How can a small helical protein hold a surface where oily side chains lie among charged ones? That is the problem posed by this site on a STAS domain-containing protein from Alkalispirochaeta. Its leucines and phenylalanines offer nonpolar surface, but covering them brings a binder close to aspartates and glutamates, which need water or polar partners.

The target sequence is: MARAEIQDQDGVRTVVVRGGVTLGDADELYSLFGRALEQGAGTTLRVDTREMTFADLSFVQLLLALAREAASRSISLDMVSVAGDVLEEALRELGCTQFFRPSPGGGGGR

The starting binder is: MSERERLERFMREYRERFGKRFEELAEIEISEEQFRRVAKRRLKRYPGVSDERIDEVVREARESGFGSALDALVVAEFLRQ

Co-folded model of the target and the binder:
Amino acid sequence: MARAEIQDQDGVRTVVVRGGVTLGDADELYSLFGRALEQGAGTTLRVDTREMTFADLSFVQLLLALAREAASRSISLDMVSVAGDVLEEALRELGCTQFFRPSPGGGGGR
Amino acid sequence: MSERERLERFMREYRERFGKRFEELAEIEISEEQFRRVAKRRLKRYPGVSDERIDEVVREARESGFGSALDALVVAEFLRQ
């Protein structure tokens, strides 16, 4: 079961996602992402996926939606992840790494 | 209700719930091989679901017209429960 939260520390807002994110978590996560981009977001939103245990294409799609909305508000996404994590595996599995390459500072989709 | 009918109902309900939020995934048709890969990845931590069972349900869903990337995620949820 996924656990996600917004942390505001030292003037930096971070969305921390923990556990396994599946299709069943999508509504809650989408809503939280929307809230993270409102009031006090600043110019950068950090997304920390280091404690995730599973991700699939639904999470990738949610991140893409977040990236698009952030860009429309002139907010950069800064991904905090580890090489070889579950997000990288999901992106590689279906050839989706290109989804992050056009976004400056987006995940490891180089 | 037969398993085929339960699967089709499950697929339709999830498509109604998630089709708009995941419109891109719902419109991307993927090969049977990719479909199986997506479903098996989700089920990796549920060893009680055999590859043969996954292959059977994948085939049935695709025969019923559910061949998108979103559908592969939904098949995995059907098999997990």
């Amino acid at each position: 079961m996924a656990r996600a939260e917004i942390q505001d520390q030292d003037g930096v807002r971070t969305v921390v996602v923990r556990g396994g994110v599946t299709l069943g978590d999508a509504d809650e996560l989408y809503s939280l992402f929307g809230r993270a981009l409102e009031q006090g977001a600043g110019t950068t939103l950090r997304v920390d996926t280091r404690e995730m245990t599973f991700a699939d294409l639904s999470f990738v799609q949610l991140l893409l939606a977040l990236a698009r909305e952030a860009a429309s508000r002139s907010i950069s996404l800064d991904m905090v992840s580890v090489a070889g994590d579950v997000l990288e595996e999901a992106l590689r599995e279906l050839g989706c790494t290109q989804f992050f390459r056009p976004s400056p500072g987006g995940g490891g989709g180089r | 209700m037969s398993e085929r009918e339960r699967l089709e109902r499950f697929m339709r309900e999830y498509r109604e719930r998630f089709g708009k939020r995941f419109e891109e995934l719902a419109e991307i048709e993927i090969s049977e091989e990719q479909f199986r890969r997506v479903a098996k990845r989700r089920l990796k931590r549920y060893p009680g679901v055999s590859d043969e069972r996954i292959d059977e349900v994948v085939r049935e869903a695709r025969e019923s017209g559910f061949g998108s990337a979103l559908d592969a995620l939904v098949v995995a949820e059907f098999l997990r429960q």

All structures here are predicted, and every change in binding is a computational model's judgment of them, not a measurement. Each mutant is made from and compared with the baseline, the best design up to that point.

What does L73F do in the binder's fifth helix?

Result: A large predicted loss. Leu73 rests against the target's Asp56, Leu57 and Ser58, whereas the mutant has no reliably modelled placement. A rigid aromatic ring may be too bulky for this spot.

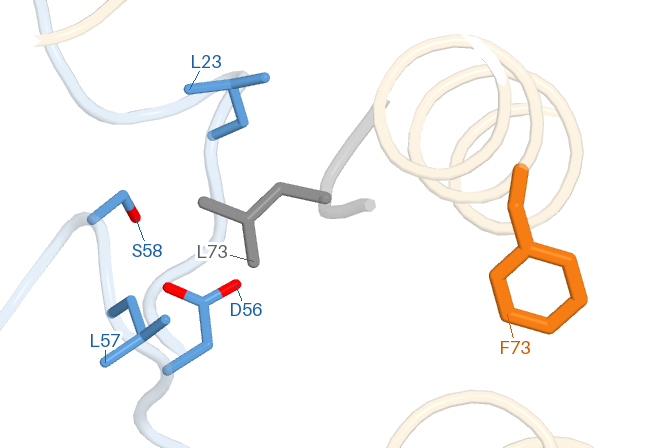
L73F overlaid on the earlier pose near target Leu23, Asp56, Leu57 and Ser58, with the old side chain gray, the new one orange and target residues blue. These views use one predicted model apiece and draw its polar contacts as dashes; the text counts only contacts that most of the models share.

How does F22N fare, in the loop after the binder's first helix?

Result: Predicted affinity is far lower. Phe22 covers the target's Leu23, Ala26, Ser58, Gln61 and Leu62, and with asparagine the model cannot settle on a complex. A small amide is probably a poor cover for this partly nonpolar patch.

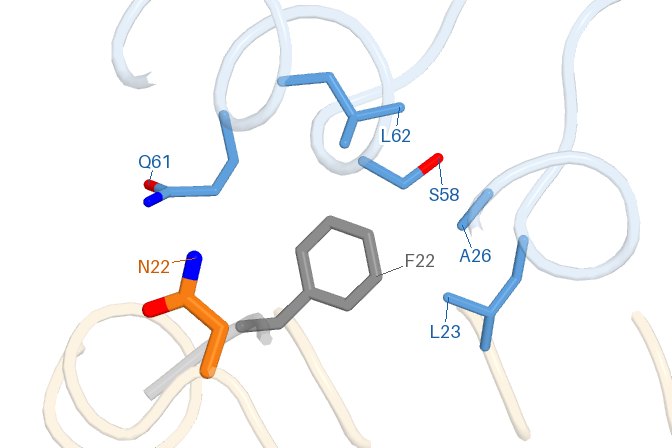
F22N overlaid on the earlier pose, with target Leu23, Ala26, Ser58, Gln61 and Leu62.

What follows from L70I, which moves a branch point in the fifth helix?

Result: The calculation disfavors it. Leu70 only grazes the target's Leu23, and the mutant's placement is uncertain. So faint a contact explains little, though branching next to the backbone might disturb the binder's own helix.

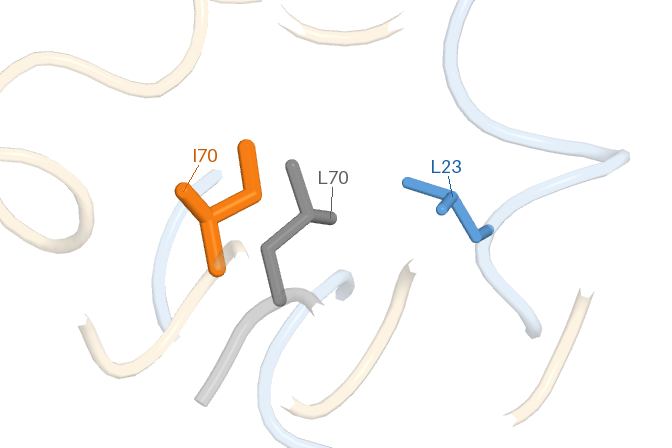
L70I beside target Leu23.

What is the effect of R21K, exchanging positive side chains in the first helix?

Result: A large predicted gain, and R21K enters the baseline. Arg21 lies against the target's Asp27 and Tyr30 and forms a salt bridge with Asp27. Lysine keeps the bridge and the Tyr30 contact. Elsewhere, binder Ile28 and Ile30 reach target Phe99 and the backbone of binder Glu24 hydrogen-bonds to target Gln61, although binder Leu73 leaves target Asp56. The slimmer side chain may let the whole binder seat differently.

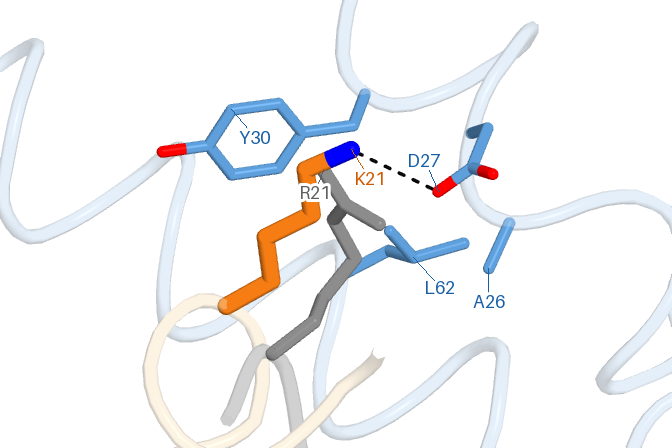
R21K with target Ala26, Asp27, Tyr30 and Leu62.

How does R41Q, which removes a charge from the third helix, compare?

Result: Predicted affinity is lower. Arg41 touches the target's Phe54, Ala90 and Leu94, hydrogen-bonds to the backbones of Ala55 and Val86, and pairs with Glu93. Glutamine keeps Phe54, Leu94 and the Ala55 bond and adds Asp56, but loses the rest. In this setting, the new contact apparently does not repay the lost reach and salt bridge.

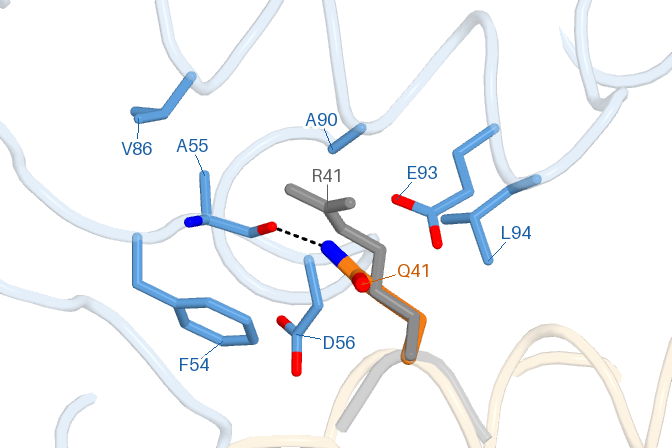
R41Q with target Phe54, Ala55, Asp56, Val86, Ala90, Glu93 and Leu94.

What happens with F22Q+L25Q+V74H, spanning the first loop and the second and fifth helices?

Result: The mutant is strongly disfavored by the calculation. In the baseline, Phe22 lies on the target's Leu23, Ala26, Ser58 and Gln61, Leu25 meets Leu57 and Gln61, and Val74 brushes Leu23. With all three made polar, no dependable complex emerges. Lost nonpolar packing is a plausible cause, but no single mutation can be blamed.

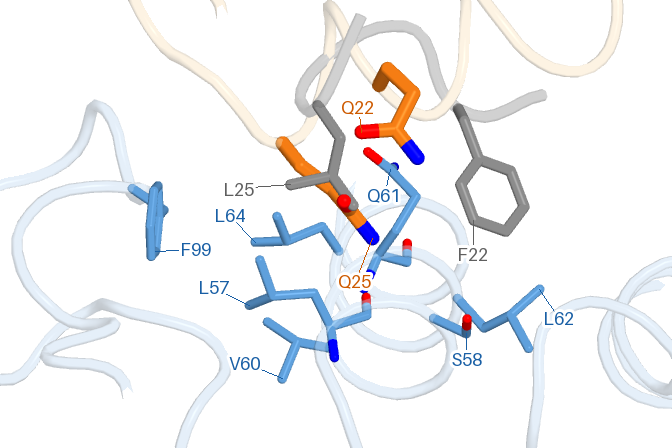
F22Q+L25Q overlaid on the earlier pose, with target Leu57, Ser58, Gln61, Leu62 and Phe99.

What does Q34E, turning an amide into an acid in the third helix, bring?

Result: Predicted affinity falls steeply. The side chain merely trades a faint contact with target Gln98 for one with Thr97. Elsewhere, binder Leu73 regains target Asp56, but the backbones of binder Glu24 and Leu25 lose their hydrogen bonds to target Gln61, and binder Lys44 loses its salt bridge to target Glu93. Added negative charge near an acidic stretch of the target may unsettle the fit.

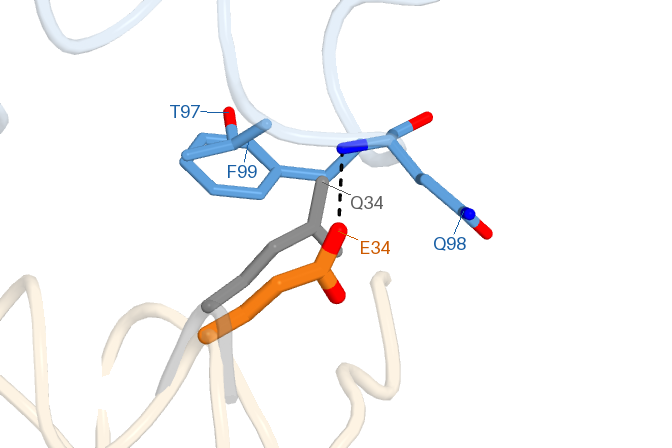
Q34E with target Thr97, Gln98 and Phe99.

How does the first loop respond to F22L?

Result: The calculation favors it, so F22L joins R21K. Leucine keeps the target's Ser58 and Gln61, gives up Leu23 and Ala26, and picks up Leu62. Binder Phe18, Leu70 and Leu73 gain contacts with target Asp27, Leu23 and Asp56 respectively, while binder Ile28 and Ile30 leave target Phe99. Taken with F22N, this suggests that the position needs nonpolar character but no aromatic ring.

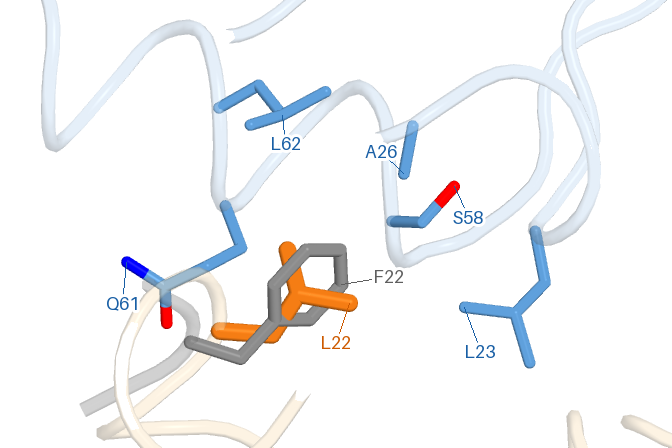
F22L with target Leu23, Ala26, Ser58, Gln61 and Leu62.

What comes of E23A+R41Q+R42S, in the second and third helices?

Result: A predicted gain, and all three are carried forward. Binder Glu23 only skims target Gln61, and alanine makes no lasting contact. Gln41 gives up arginine's Phe54 contact and Glu93 salt bridge on the target, but keeps the Ala55 backbone bond, hydrogen-bonds to Glu93 and lies against Asp56 and Leu94. Ser42 exchanges arginine's packing on target Thr22 and Phe54 for a hydrogen bond to Asp56.

Binder Ile30, Gln34 and Val38 also close on target Phe99, while binder Leu22 leaves target Ser58 and binder Glu24 loosens from target Gln61. Shorter side chains may let the third helix sit closer. R41Q alone was disfavored on an earlier baseline, so the credit belongs to the combination.

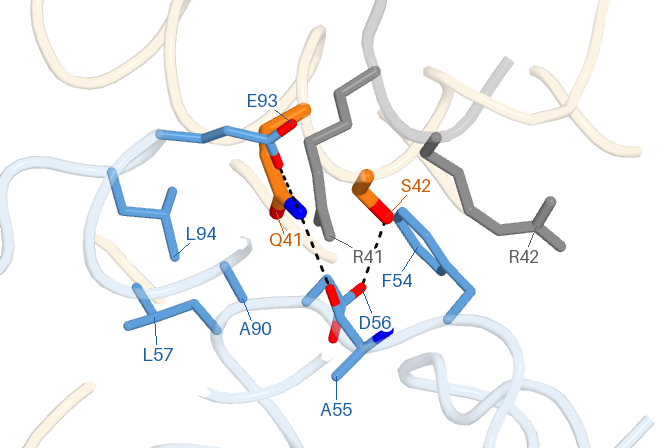
R41Q+R42S with target Phe54, Ala55, Asp56, Leu57, Glu93 and Leu94.

What does R37L do in the third helix?

Result: Predicted affinity is about level, and the baseline stands. Both side chains lean on the target's Leu94, suggesting that arginine serves here through its hydrocarbon stem more than its charge.

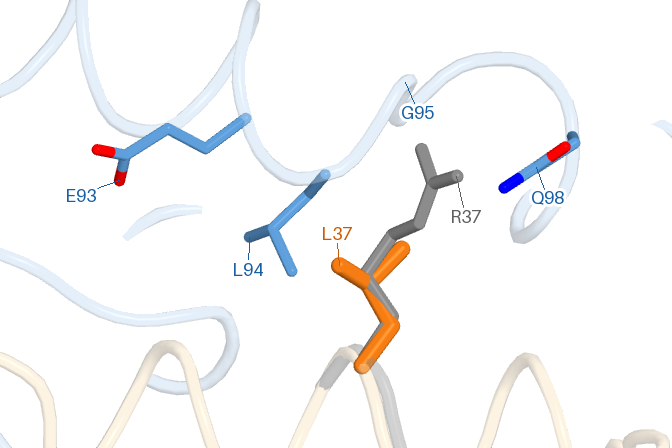
R37L with target Glu93, Leu94, Gly95 and Gln98.

How does R80Q fare near the binder's C-terminus?

Result: A predicted loss. Arg80 rests on the target's Thr22, while glutamine finds no persistent partner. Binder Glu77 gains a contact with target Leu23, apparently too little to compensate. Arginine's length or its charge could be what matters.

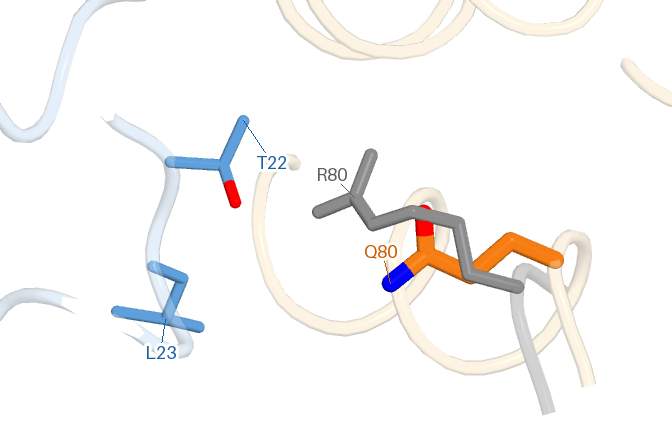
R80Q with target Thr22 and Leu23.

What is the effect of V38I, adding one carbon in the third helix?

Result: The calculation has no clear preference, so valine stays. Isoleucine keeps valine's contacts with the target's Leu57 and Phe99 and adds Leu94, but binder Ile30 loses Phe99. The two changes may cancel.

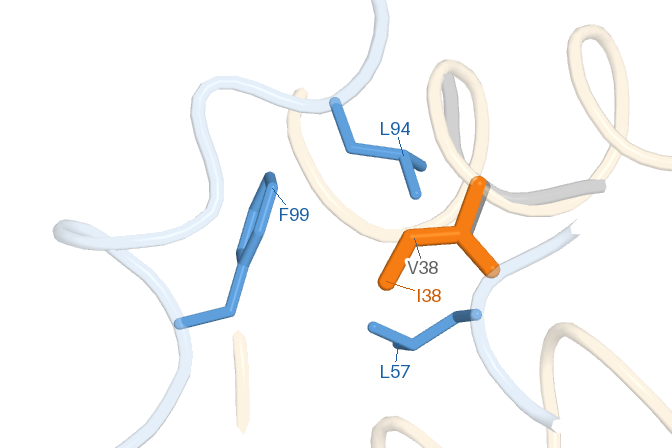
V38I with target Leu57, Leu94 and Phe99.

What happens when L25D puts an acid in the second helix?

Result: Predicted affinity is essentially unchanged, and leucine is retained. Aspartate abandons the target's Leu57 and Gln61 for a salt bridge with Arg68 and a hydrogen bond to the Arg101 backbone. Binder Ala23 now meets target Gln61, Leu64 and Ala65, while binder Glu24 loses its Arg68 bridge and binder Leu73 leaves target Asp56. The segment seems to shift into a different but comparable arrangement.

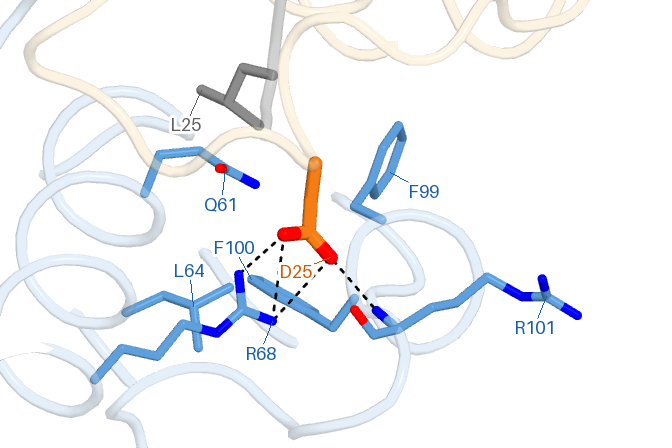
L25D with the old binder overlaid on the new pose, showing target Gln61, Leu64, Arg68, Phe99 and Arg101.

How does Q41S, shortening a polar side chain in the third helix, compare?

Result: It is disfavored by the calculation. Gln41 hydrogen-bonds to the target's Ala55 backbone and Glu93, whereas serine only brushes Phe54, Glu93 and Leu94. Binder Gln34 also leaves target Phe99, though the binder's Leu25 backbone gains a bond to target Gln61. Serine is probably too short to span the gap.

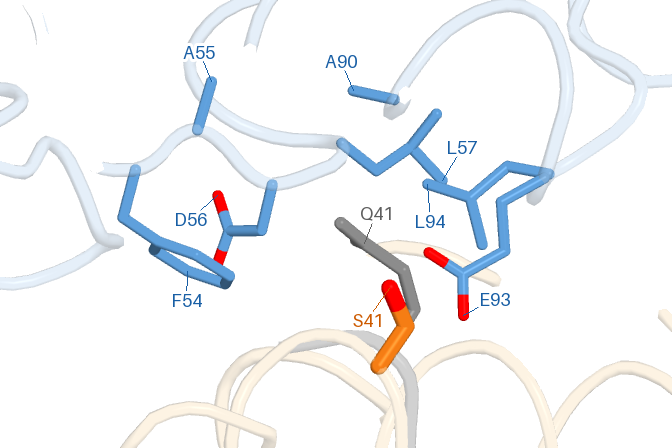
Q41S with target Phe54, Ala55, Asp56, Glu93 and Leu94.

What does F18Y, adding a hydroxyl in the first helix, bring?

Result: Neither a predicted gain nor a loss, so phenylalanine remains. Both rings lie on the target's Leu23, Ala26 and Asp27, and tyrosine adds a hydrogen bond to the Leu23 backbone. The backbones of binder Glu24 and Leu25 bond to target Gln61, while binder Gln34 loses target Phe99. The new bonds may only repay the cost of taking polar groups out of water.

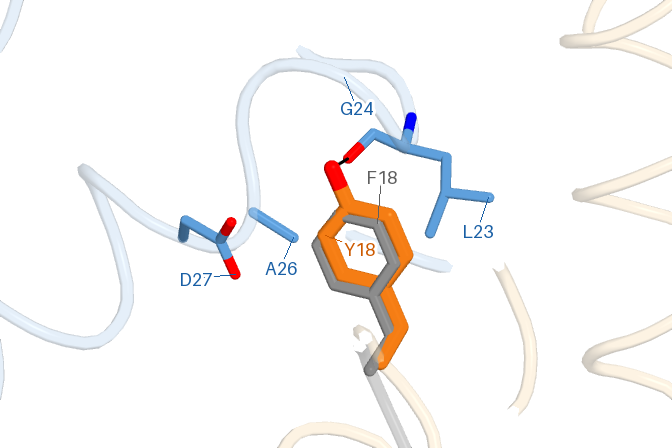
F18Y with target Leu23, Gly24, Ala26 and Asp27.

What follows from F18D+L22S+Q41F, across the first helix, first loop and third helix?

Result: A large predicted loss. Asp18 loses the ring's hold on target Leu23, Ala26 and Asp27, and Ser22 leaves Leu62 and only grazes Gln61. Phe41 spreads over target Phe54, Asp56, Glu89, Ala90, Glu93 and Leu94 but cannot make glutamine's side-chain hydrogen bonds. Binder Lys44 also loses its bridge to target Glu93. Stripped nonpolar packing and a ring among acids could both contribute, and this mutant cannot separate them.

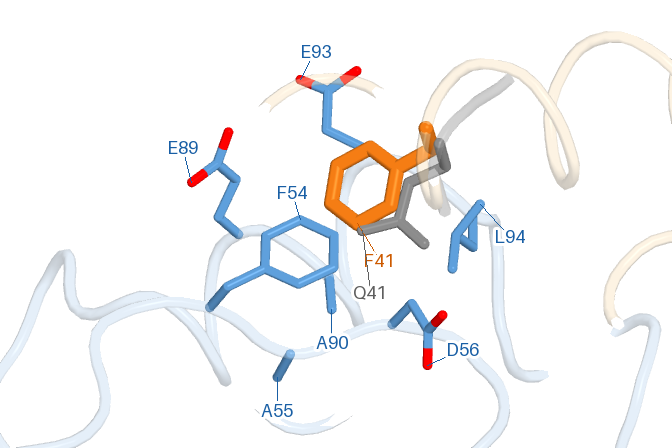
Q41F with target Phe54, Asp56, Glu89, Ala90, Glu93 and Leu94.

How does the fifth helix respond to E77S?

Result: Predicted affinity holds roughly steady, and the baseline is kept. Glu77 lightly touches the target's Thr22, Leu23 and Gly24, and serine skims only Leu23, which binder Leu73 now also meets. This peripheral position seems to contribute little.

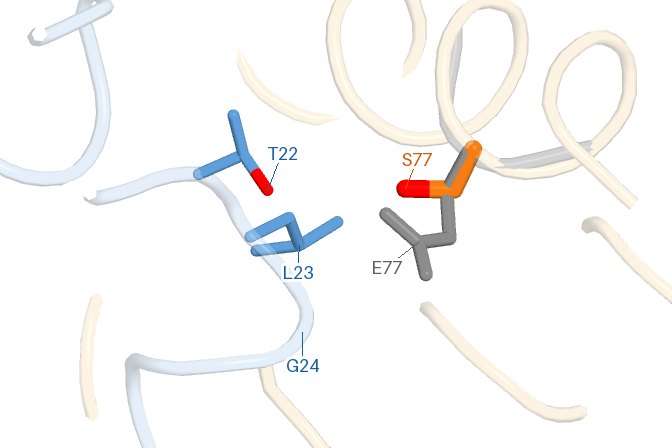
E77S with target Thr22, Leu23 and Gly24.

The best design overall carries R21K+F22L+E23A+R41Q+R42S. Its interface is confidently modelled, and its predicted affinity is far higher than that of the starting binder.

Its sequence is: MSERERLERFMREYRERFGKKLAELAEIEISEEQFRRVAKQSLKRYPGVSDERIDEVVREARESGFGSALDALVVAEFLRQ

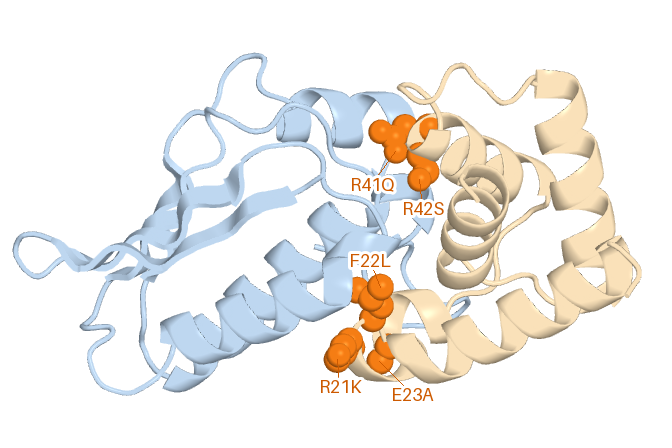
The final complex, with the target pale blue, the binder pale orange and side chains that differ from the start as orange spheres.

What, then, does this target want? The predictions favor nonpolar cover of suitable size: an aromatic ring at binder position 18 over target Leu23 and Ala26, leucine at 22 against Gln61 and Leu62, and leucines at 70 and 73 beside Leu23 and the Asp56 to Ser58 stretch. Valine or isoleucine at binder position 38 suits target Leu57 and Phe99.

At the target's acids, the predictions favor well-placed partners: lysine at binder position 21 for Asp27, and glutamine at 41 for Glu93 and the Ala55 backbone, the latter seen only in company with Ser42, which bonds to Asp56, and Ala23. Arginine is preferred to glutamine at binder position 80, while 25, 37 and 77 accept the substitutions tried singly.

The calculation argues against a small polar residue at binder position 22, serine at 41, glutamate at 34, isoleucine at 70 and phenylalanine at 73. An added contact or hydrogen bond does not by itself promise a predicted gain, since neighboring contacts often shift with it.